# Side-chain swaps in an antibody against an HPF/RaiA family protein

The target is an HPF/RaiA family ribosome-associated protein from Sphingobacteriaceae: MKIITLHSPIHIHELFNILQHKLNALFQERRQVDINFTISGHNDVIEISQHDLYDGVLFKLEIVGQELHITRNEHYVDDVNSLTVESILNDLFADVAGKRGTDLVQEG

The starting antibody Fv, numbered sequentially along each chain: VH: QVQLVQSGAEVKKPGASVKVSCKAFGYTFTSYGIHWVRQAPGQGLEWVGWISPNLGFTGYAQKFQGRVTMTRDTSISTAYMELSRLRSDDTAVYYCARVNPGTEALDIWGQGTMVTVSS VL: DIQMTQSPSSVSASVGDRVTIACRASESVLNAVNWYQQRPGKAPQLLIYAASKLASGVPSRFSGSGSGTDFTLTINSLQPEDFATYYCQQYLGAPWTFGGGTKLEIK

The predicted pose of the binder on its target:
Amino acid sequence: MKIITLHSPIHIHELFNILQHKLNALFQERRQVDINFTISGHNDVIEISQHDLYDGVLFKLEIVGQELHITRNEHYVDDVNSLTVESILNDLFADVAGKRGTDLVQEG
Amino acid sequence: QVQLVQSGAEVKKPGASVKVSCKAFGYTFTSYGIHWVRQAPGQGLEWVGWISPNLGFTGYAQKFQGRVTMTRDTSISTAYMELSRLRSDDTAVYYCARVNPGTEALDIWGQGTMVTVSS
Amino acid sequence: DIQMTQSPSSVSASVGDRVTIACRASESVLNAVNWYQQRPGKAPQLLIYAASKLASGVPSRFSGSGSGTDFTLTINSLQPEDFATYYCQQYLGAPWTFGGGTKLEIK
């Protein structure tokens, strides 16, 4: 689980909109392949999945207090597509965090 | 039957342009990216670029940037590669191939289109 | 650009032999390597994806291994139809790049 400490609030709906507009386009640009991920929101949790290729959820995002929690599926830690999604998430949140705060803490 | 069928051989003069077509059969065209790979006579394989048929998104190898344009017409399941300002070292067989999202490999290839550039 | 260096450039072998073809990437490509077979006058065909996984319909005498920078394709019990040129290819980054090829000739 990765935890990003925020200096100012970010609503989960804002993150959902960013991912809905950018994730799949950025992924295809980086991977040169037509894979599309499903982004779903429920109970203030965002889940990223691709059930044709992967079992279960690849990434879960939630805001807990002033922390953004990103949980990756540890079964796929060496998968090039999972690593690419993680890189995109880090890049997108680096922009948001640069405006609102930044602490990248990896629980390992 | 899943296949990619390419347009016929072309003979061009230096400075001209060529447009090669690649028609898909037997699968959902918009679900698989199309890559273009060329092979000069007696030489190896060289990646030219790709197009996402769903989004129209393209990426080109730097050496072709500014001379190549990849397009598609989803209504007829056809991808196109146009190469301009041709020179003799563009003489090659040009292949289209689809990338399978499950393997990320070029699993179906067209038959190839020979483009000959000579004065 | 990530360079893929294949060796040997050609090999002669007899039916029934075991043949190993090497491919080295200029930087780590994880397991993002595919192998293709190209018979004379034909388009390439996929053999191996993700460094080690057999593509559909490929005989089990073909196998791939490796990760990082060093990869191999092995053909066990070489058959006459295996006369072809073999290419490795990385797909970790654009541009996608191929090895220079290994031509397999049957003695």

Every structure and outcome here is a prediction, and none rests on a binding measurement.

## The heavy and light chain loops

Q: What does heavy E104W, in CDR-H3, do to the starting design?

A: It is expected to hurt. The swap replaces a negative charge with a large aromatic ring, but neither version can be placed reliably on the target, so contacts cannot say why. The starting design remains the reference, meaning the best design so far, on which each new mutant is built and against which it is judged.

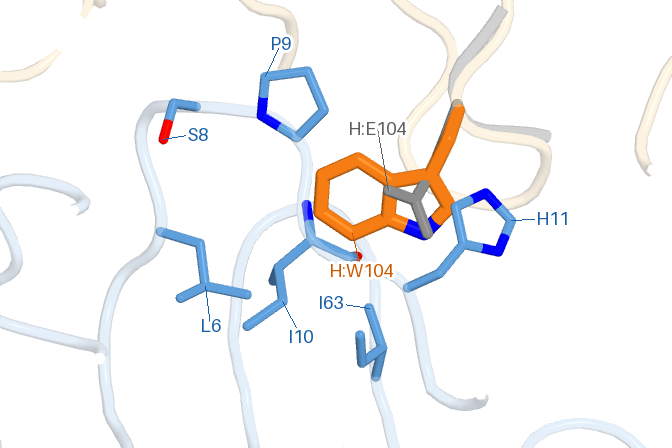
Heavy E104W, with the old binder laid onto the new pose, shows the old side chain in gray, the new one in orange and target residues including P9, I10 and H11 in blue. In every panel, a dashed line is a polar contact in that particular model; only those that persist from model to model count as bonds in the text.

Q: How does heavy G33Y fare in CDR-H1?

A: This mutant comes out behind in the prediction. Tyrosine adds bulk and restricts a backbone that glycine leaves flexible. Either could matter, but the binding geometry is too uncertain to tell, and glycine stays.

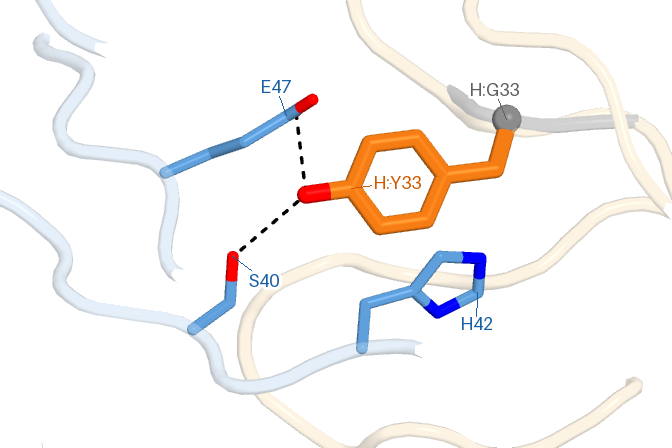
Heavy G33Y is shown with target S40, H42 and E47, the old binder overlaid on the new pose.

Q: What about a lysine in CDR-L1, light L30K?

A: Predicted binding is reduced. A hydrophobic side chain becomes a charged one, with no trustworthy pose before or after to explain the effect. The reference keeps its leucine.

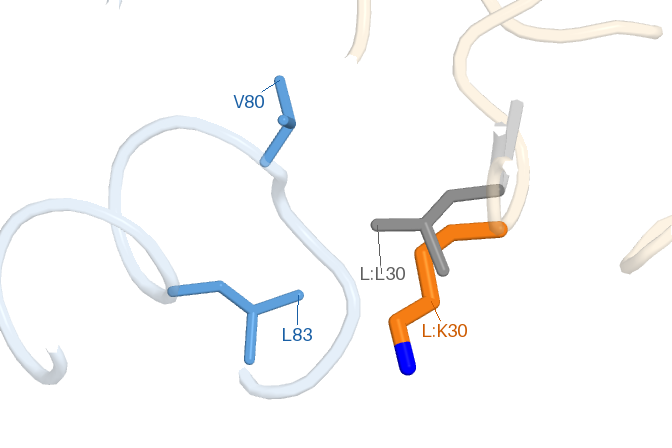
Light L30K is shown with target V80 and L83.

Q: And an arginine in CDR-L3, light A94R?

A: The swap is predicted to destabilize the complex and is dropped. Arginine needs much more room than alanine and brings a positive charge, though the antibody's placement is again too unsettled to assign a cause.

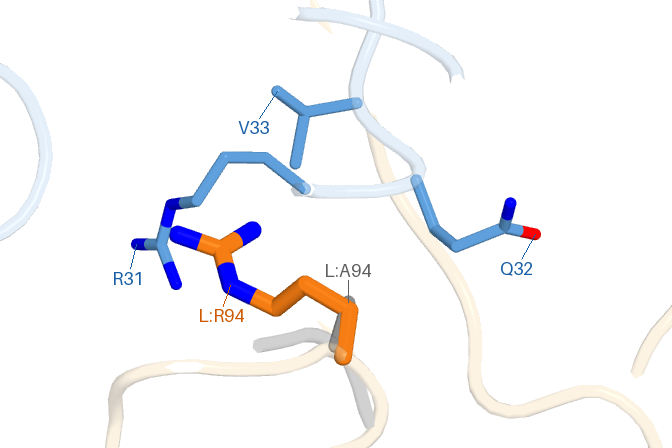
Light A94R appears with target R31, Q32 and V33, the old binder overlaid on the new pose.

## CDR-H3 and CDR-H2

Q: What happens with heavy G102K in CDR-H3?

A: Predicted binding is improved, and this mutant becomes the reference. The complex now has a well-defined pose, in which heavy K102 rests against target L53. Lysine has a long hydrocarbon stem beneath its charge, which plausibly offers the leucine a surface that glycine cannot. Replacing glycine may also steady the loop.

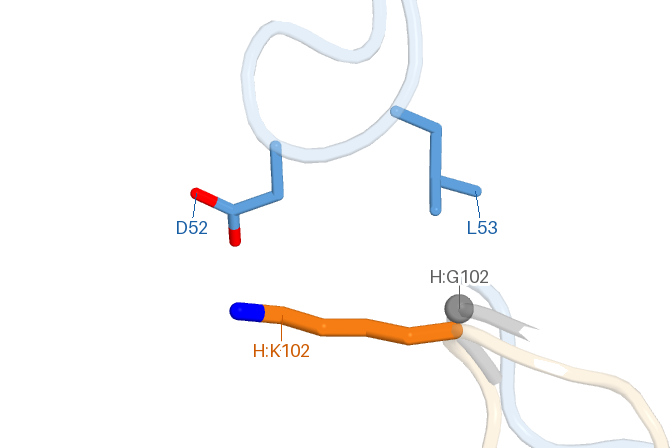
Heavy G102K is drawn with target D52 and L53.

Q: How does the complex respond to heavy F57V in CDR-H2?

A: The swap is expected to help and is carried forward. Phenylalanine touches only target E29, whereas valine lies against A25, Q28 and E29 on the target helix. Nearby, heavy S52 gains a hydrogen bond to target Q28, and heavy L55 settles against target N24 and Q28, although heavy W50 loses its hydrogen bond to target Q32. The smaller side chain probably lets the whole loop fit the helix more closely.

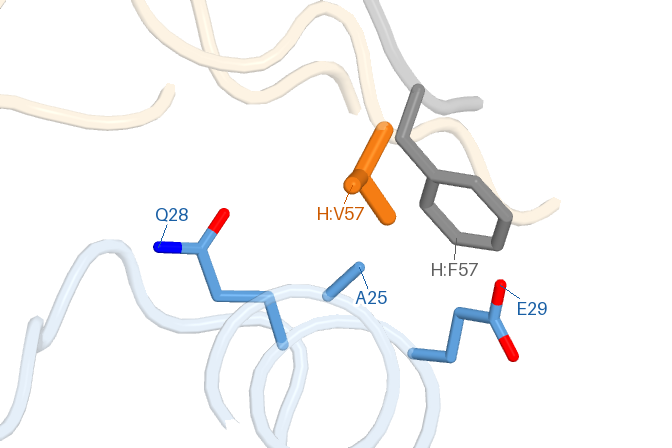
Heavy F57V is shown with target A25, Q28 and E29.

Q: Back in CDR-H3, what does heavy E104Y do?

A: Predicted binding is essentially unchanged, so glutamate stays. Heavy E104 forms a salt bridge with target R31, touches V33 and hydrogen bonds to N81. Tyrosine hydrogen bonds to target R31 and N81 and lies against all three residues, while light L30 and L92 lose their packing against target V80. The new contacts may roughly repay the loss of that packing and the salt bridge.

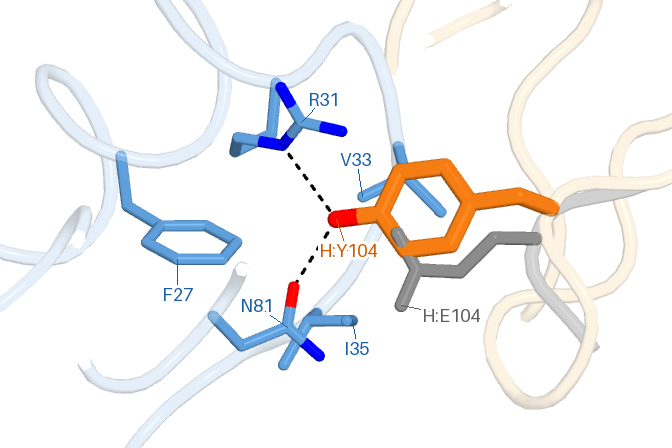
Heavy E104Y appears among target F27, R31, V33, I35 and N81.

## Around target D34

Q: Does heavy Y32F, in CDR-H1, change anything?

A: It comes out about level with the reference and is not kept. Both rings only graze target D34, which suggests that the tyrosine hydroxyl contributes little here.

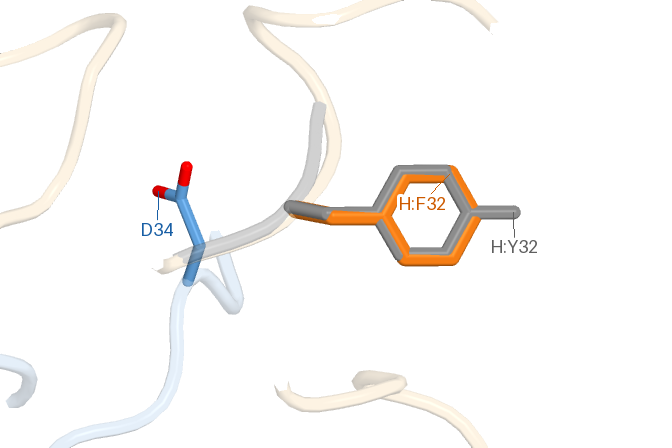
Heavy Y32F is drawn with target D34.

Q: What is the effect of heavy P53G in CDR-H2?

A: It is predicted to stabilize the complex, giving a new reference. Proline makes only glancing contact with target D34, but glycine hydrogen bonds to it through the backbone. Proline lacks a backbone NH and is rigid, so the swap may both supply a donor and let the loop adjust around the aspartate.

The neighbors change too. Heavy N54 gains a hydrogen bond to target Q28 and a backbone hydrogen bond to D34, and heavy L55 reaches target A25. These gains apparently outweigh the loss of the bond from heavy S52 to target D34, and of packing by light L92 against target V80 and light A94 against target Q32.

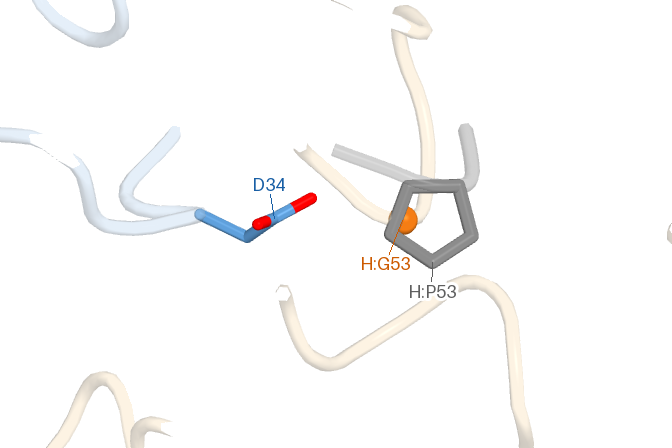
Heavy P53G is shown with target D34.

Q: Where does heavy T30V, in CDR-H1, land?

A: The prediction hardly moves, and threonine is retained. Valine has a similar shape with a methyl in place of the hydroxyl, and either residue merely brushes target D34, leaving little to gain or lose.

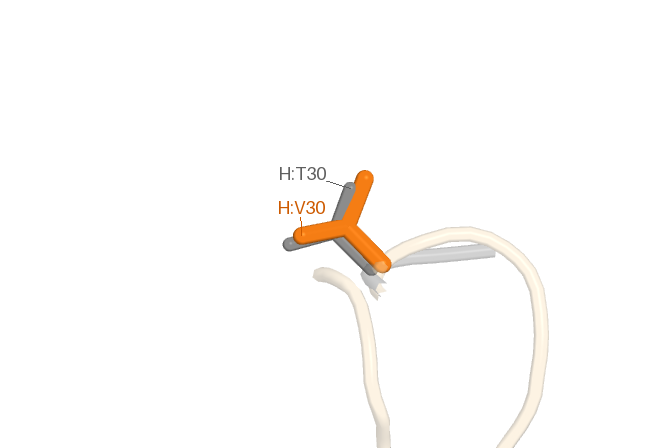
Heavy T30V is shown with no target residue close enough to draw.

## CDR-L1 and target V80

Q: What comes of light A32L?

A: This mutant comes out ahead in the prediction and takes over as the reference. Alanine has no consistent contact with the target, while leucine reaches V80 on a target helix. Light A94 also regains its contact with target Q32. The likely explanation is that leucine fills a gap, bringing one hydrophobic surface against another.

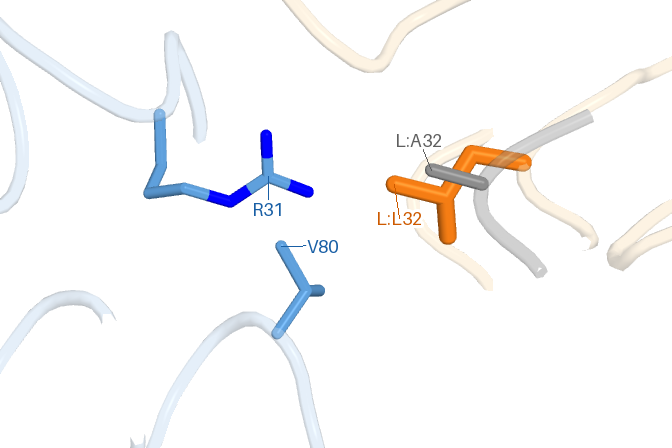
Light A32L appears with target R31 and V80.

Q: What if the same position becomes aromatic, with light L32F?

A: Predicted binding is sharply reduced, so leucine stays. Phenylalanine still lies against target V80, and the contact that disappears is on the other chain, between heavy K102 and target L53. That alone hardly explains so large a drop. One possibility is that the broad, rigid ring fits poorly in a space that suits leucine, disturbing its surroundings.

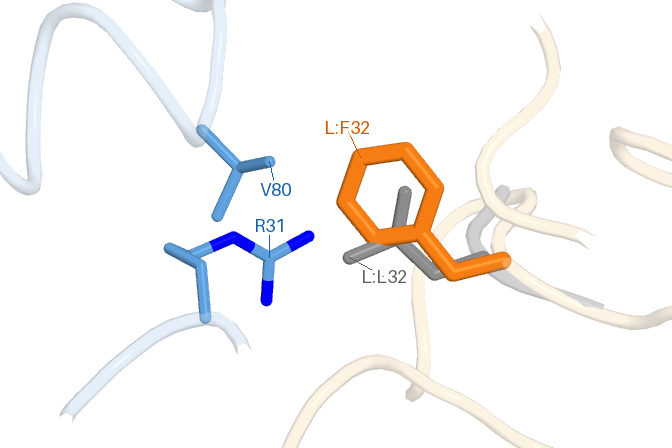
Light L32F appears with target R31 and V80.

Q: How does light L30I compare with the reference?

A: It is expected to make little difference and is set aside. Leucine only skims target V80 in this reference, and isoleucine has no lasting target contact. So faint a touch seems dispensable, at least when the replacement is also hydrophobic.

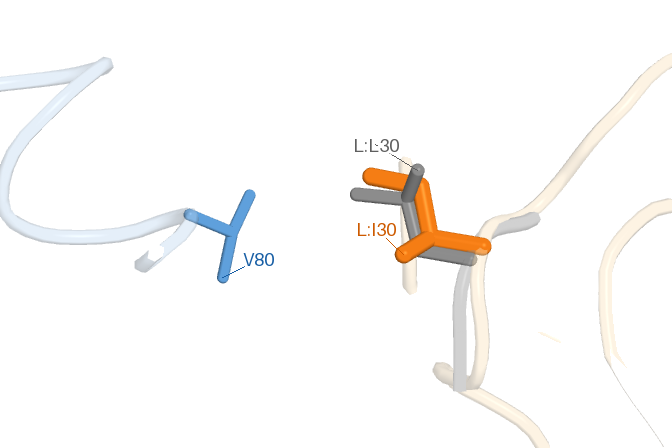
Light L30I is drawn with target V80.

## The heavy chain beside target V33 and D34

Q: What does heavy N54Y do in CDR-H2?

A: Predicted binding stays about the same, and asparagine is kept. Heavy N54 has a hydrogen bond to target Q28 and a backbone hydrogen bond to D34, while tyrosine retains only a slight touch on D34. The contacts do not explain why losing those bonds costs so little.

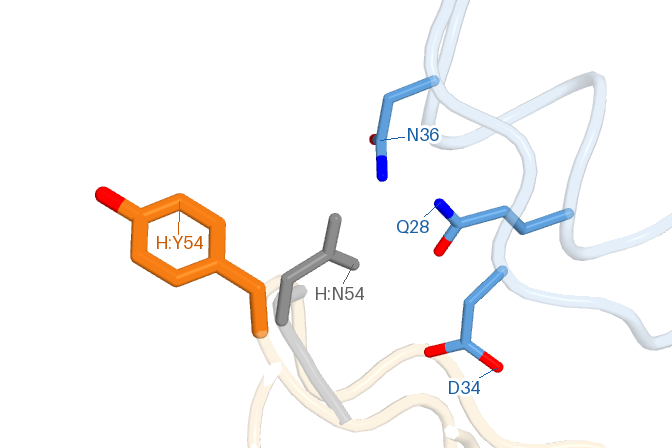
Heavy N54Y is shown with target Q28, D34 and N36.

Q: How does a positive charge fare in CDR-H1, with heavy Y32R?

A: The mutant roughly ties with the reference in the prediction and is not adopted. Arginine could in principle pair with target D34, but like tyrosine it scarcely reaches it, and no salt bridge appears. Heavy N54 also loses its backbone hydrogen bond to that aspartate, at no evident cost.

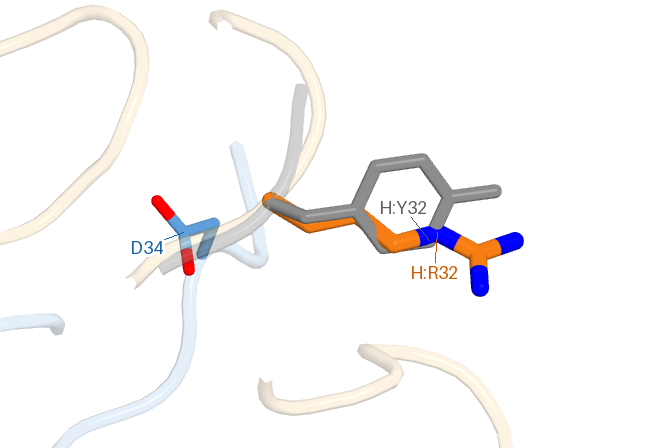
Heavy Y32R is drawn with target D34.

Q: And heavy S31G, one position earlier?

A: It is expected neither to help nor to hurt, so serine remains. Both residues sit at the very edge of contact with target D34, suggesting that the interface depends little on this side chain.

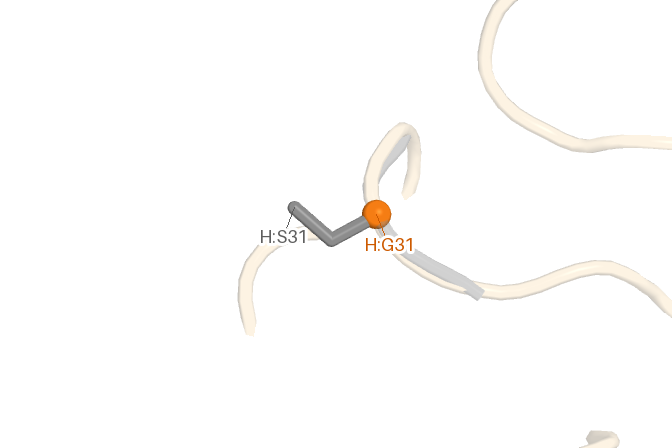
Heavy S31G appears without target residues, as none is near enough to draw.

Q: What follows from heavy N100T in CDR-H3?

A: Predicted binding is effectively unchanged, and the reference stands. Asparagine and threonine each just brush target V33. Heavy K102 loses its contact with target L53, which hints that the lysine's benefit involves more than that contact alone.

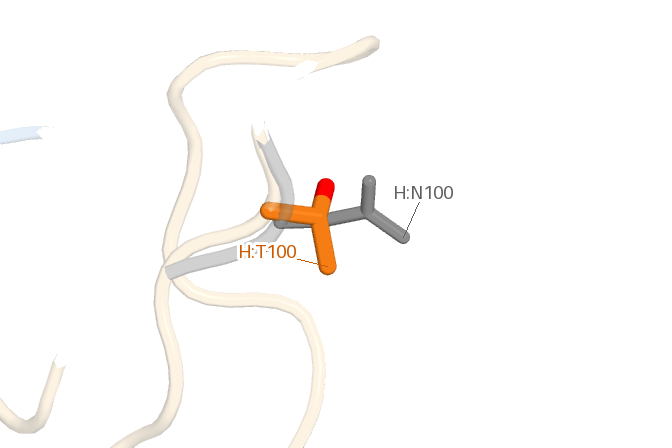
Heavy N100T is shown with no target residue within drawing range.

## The whole interface

The best design in the series carries heavy P53G + F57V + G102K and light A32L. It comes out far ahead of the start in the prediction, with a confidently modelled interface.

Its sequence is: VH: QVQLVQSGAEVKKPGASVKVSCKAFGYTFTSYGIHWVRQAPGQGLEWVGWISGNLGVTGYAQKFQGRVTMTRDTSISTAYMELSRLRSDDTAVYYCARVNPKTEALDIWGQGTMVTVSS VL: DIQMTQSPSSVSASVGDRVTIACRASESVLNLVNWYQQRPGKAPQLLIYAASKLASGVPSRFSGSGSGTDFTLTINSLQPEDFATYYCQQYLGAPWTFGGGTKLEIK

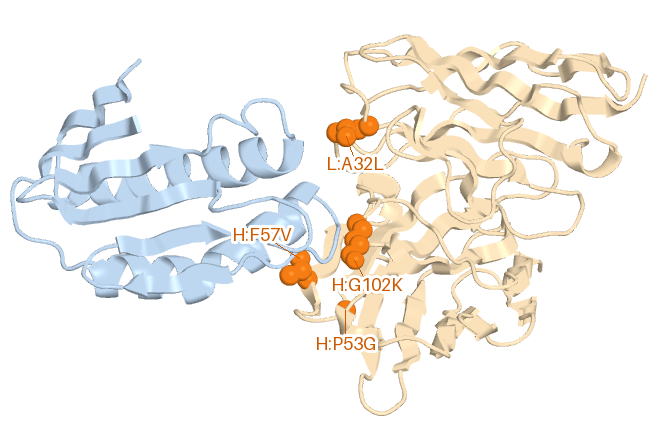
The final complex shows the target in pale blue, the binder in pale orange and the side chains that differ from the start as orange spheres.

The predictions favor a binder that grips the target from N24 to D34, where a helix runs into a loop. Along the helix, they favor aliphatic side chains at heavy L55 and V57, with heavy S52 and N54 hydrogen bonding to target Q28. In the loop, target Q32 is surrounded by heavy H35 and W50 and light A94 and W96, while target V33 meets heavy W50, V99 and E104. Target D34 is held through backbone hydrogen bonds, and glycine is preferred over the alternatives tried at heavy 33 and 53.

Target R31 pairs with heavy E104 and hydrogen bonds to the backbone of light Y91 and L92. Glutamate suits heavy 104, though tyrosine does about as well. Beyond this stretch, the predictions favor lysine over glycine at heavy 102, beside target L53, and a medium-sized hydrophobic residue, leucine, at light 32 against target V80.

The clearest thing to avoid is phenylalanine at light 32, and the same ring is disfavored at heavy 57. Heavy E104W, heavy G33Y, light L30K and light A94R are also expected to hurt, though they are tested only in the starting design, whose pose is uncertain. The swaps tried at heavy 30, 31, 32, 54 and 100 leave predicted binding about where it is, so side-chain size and backbone freedom at heavy 53, 57 and 102 and light 32 deserve attention first.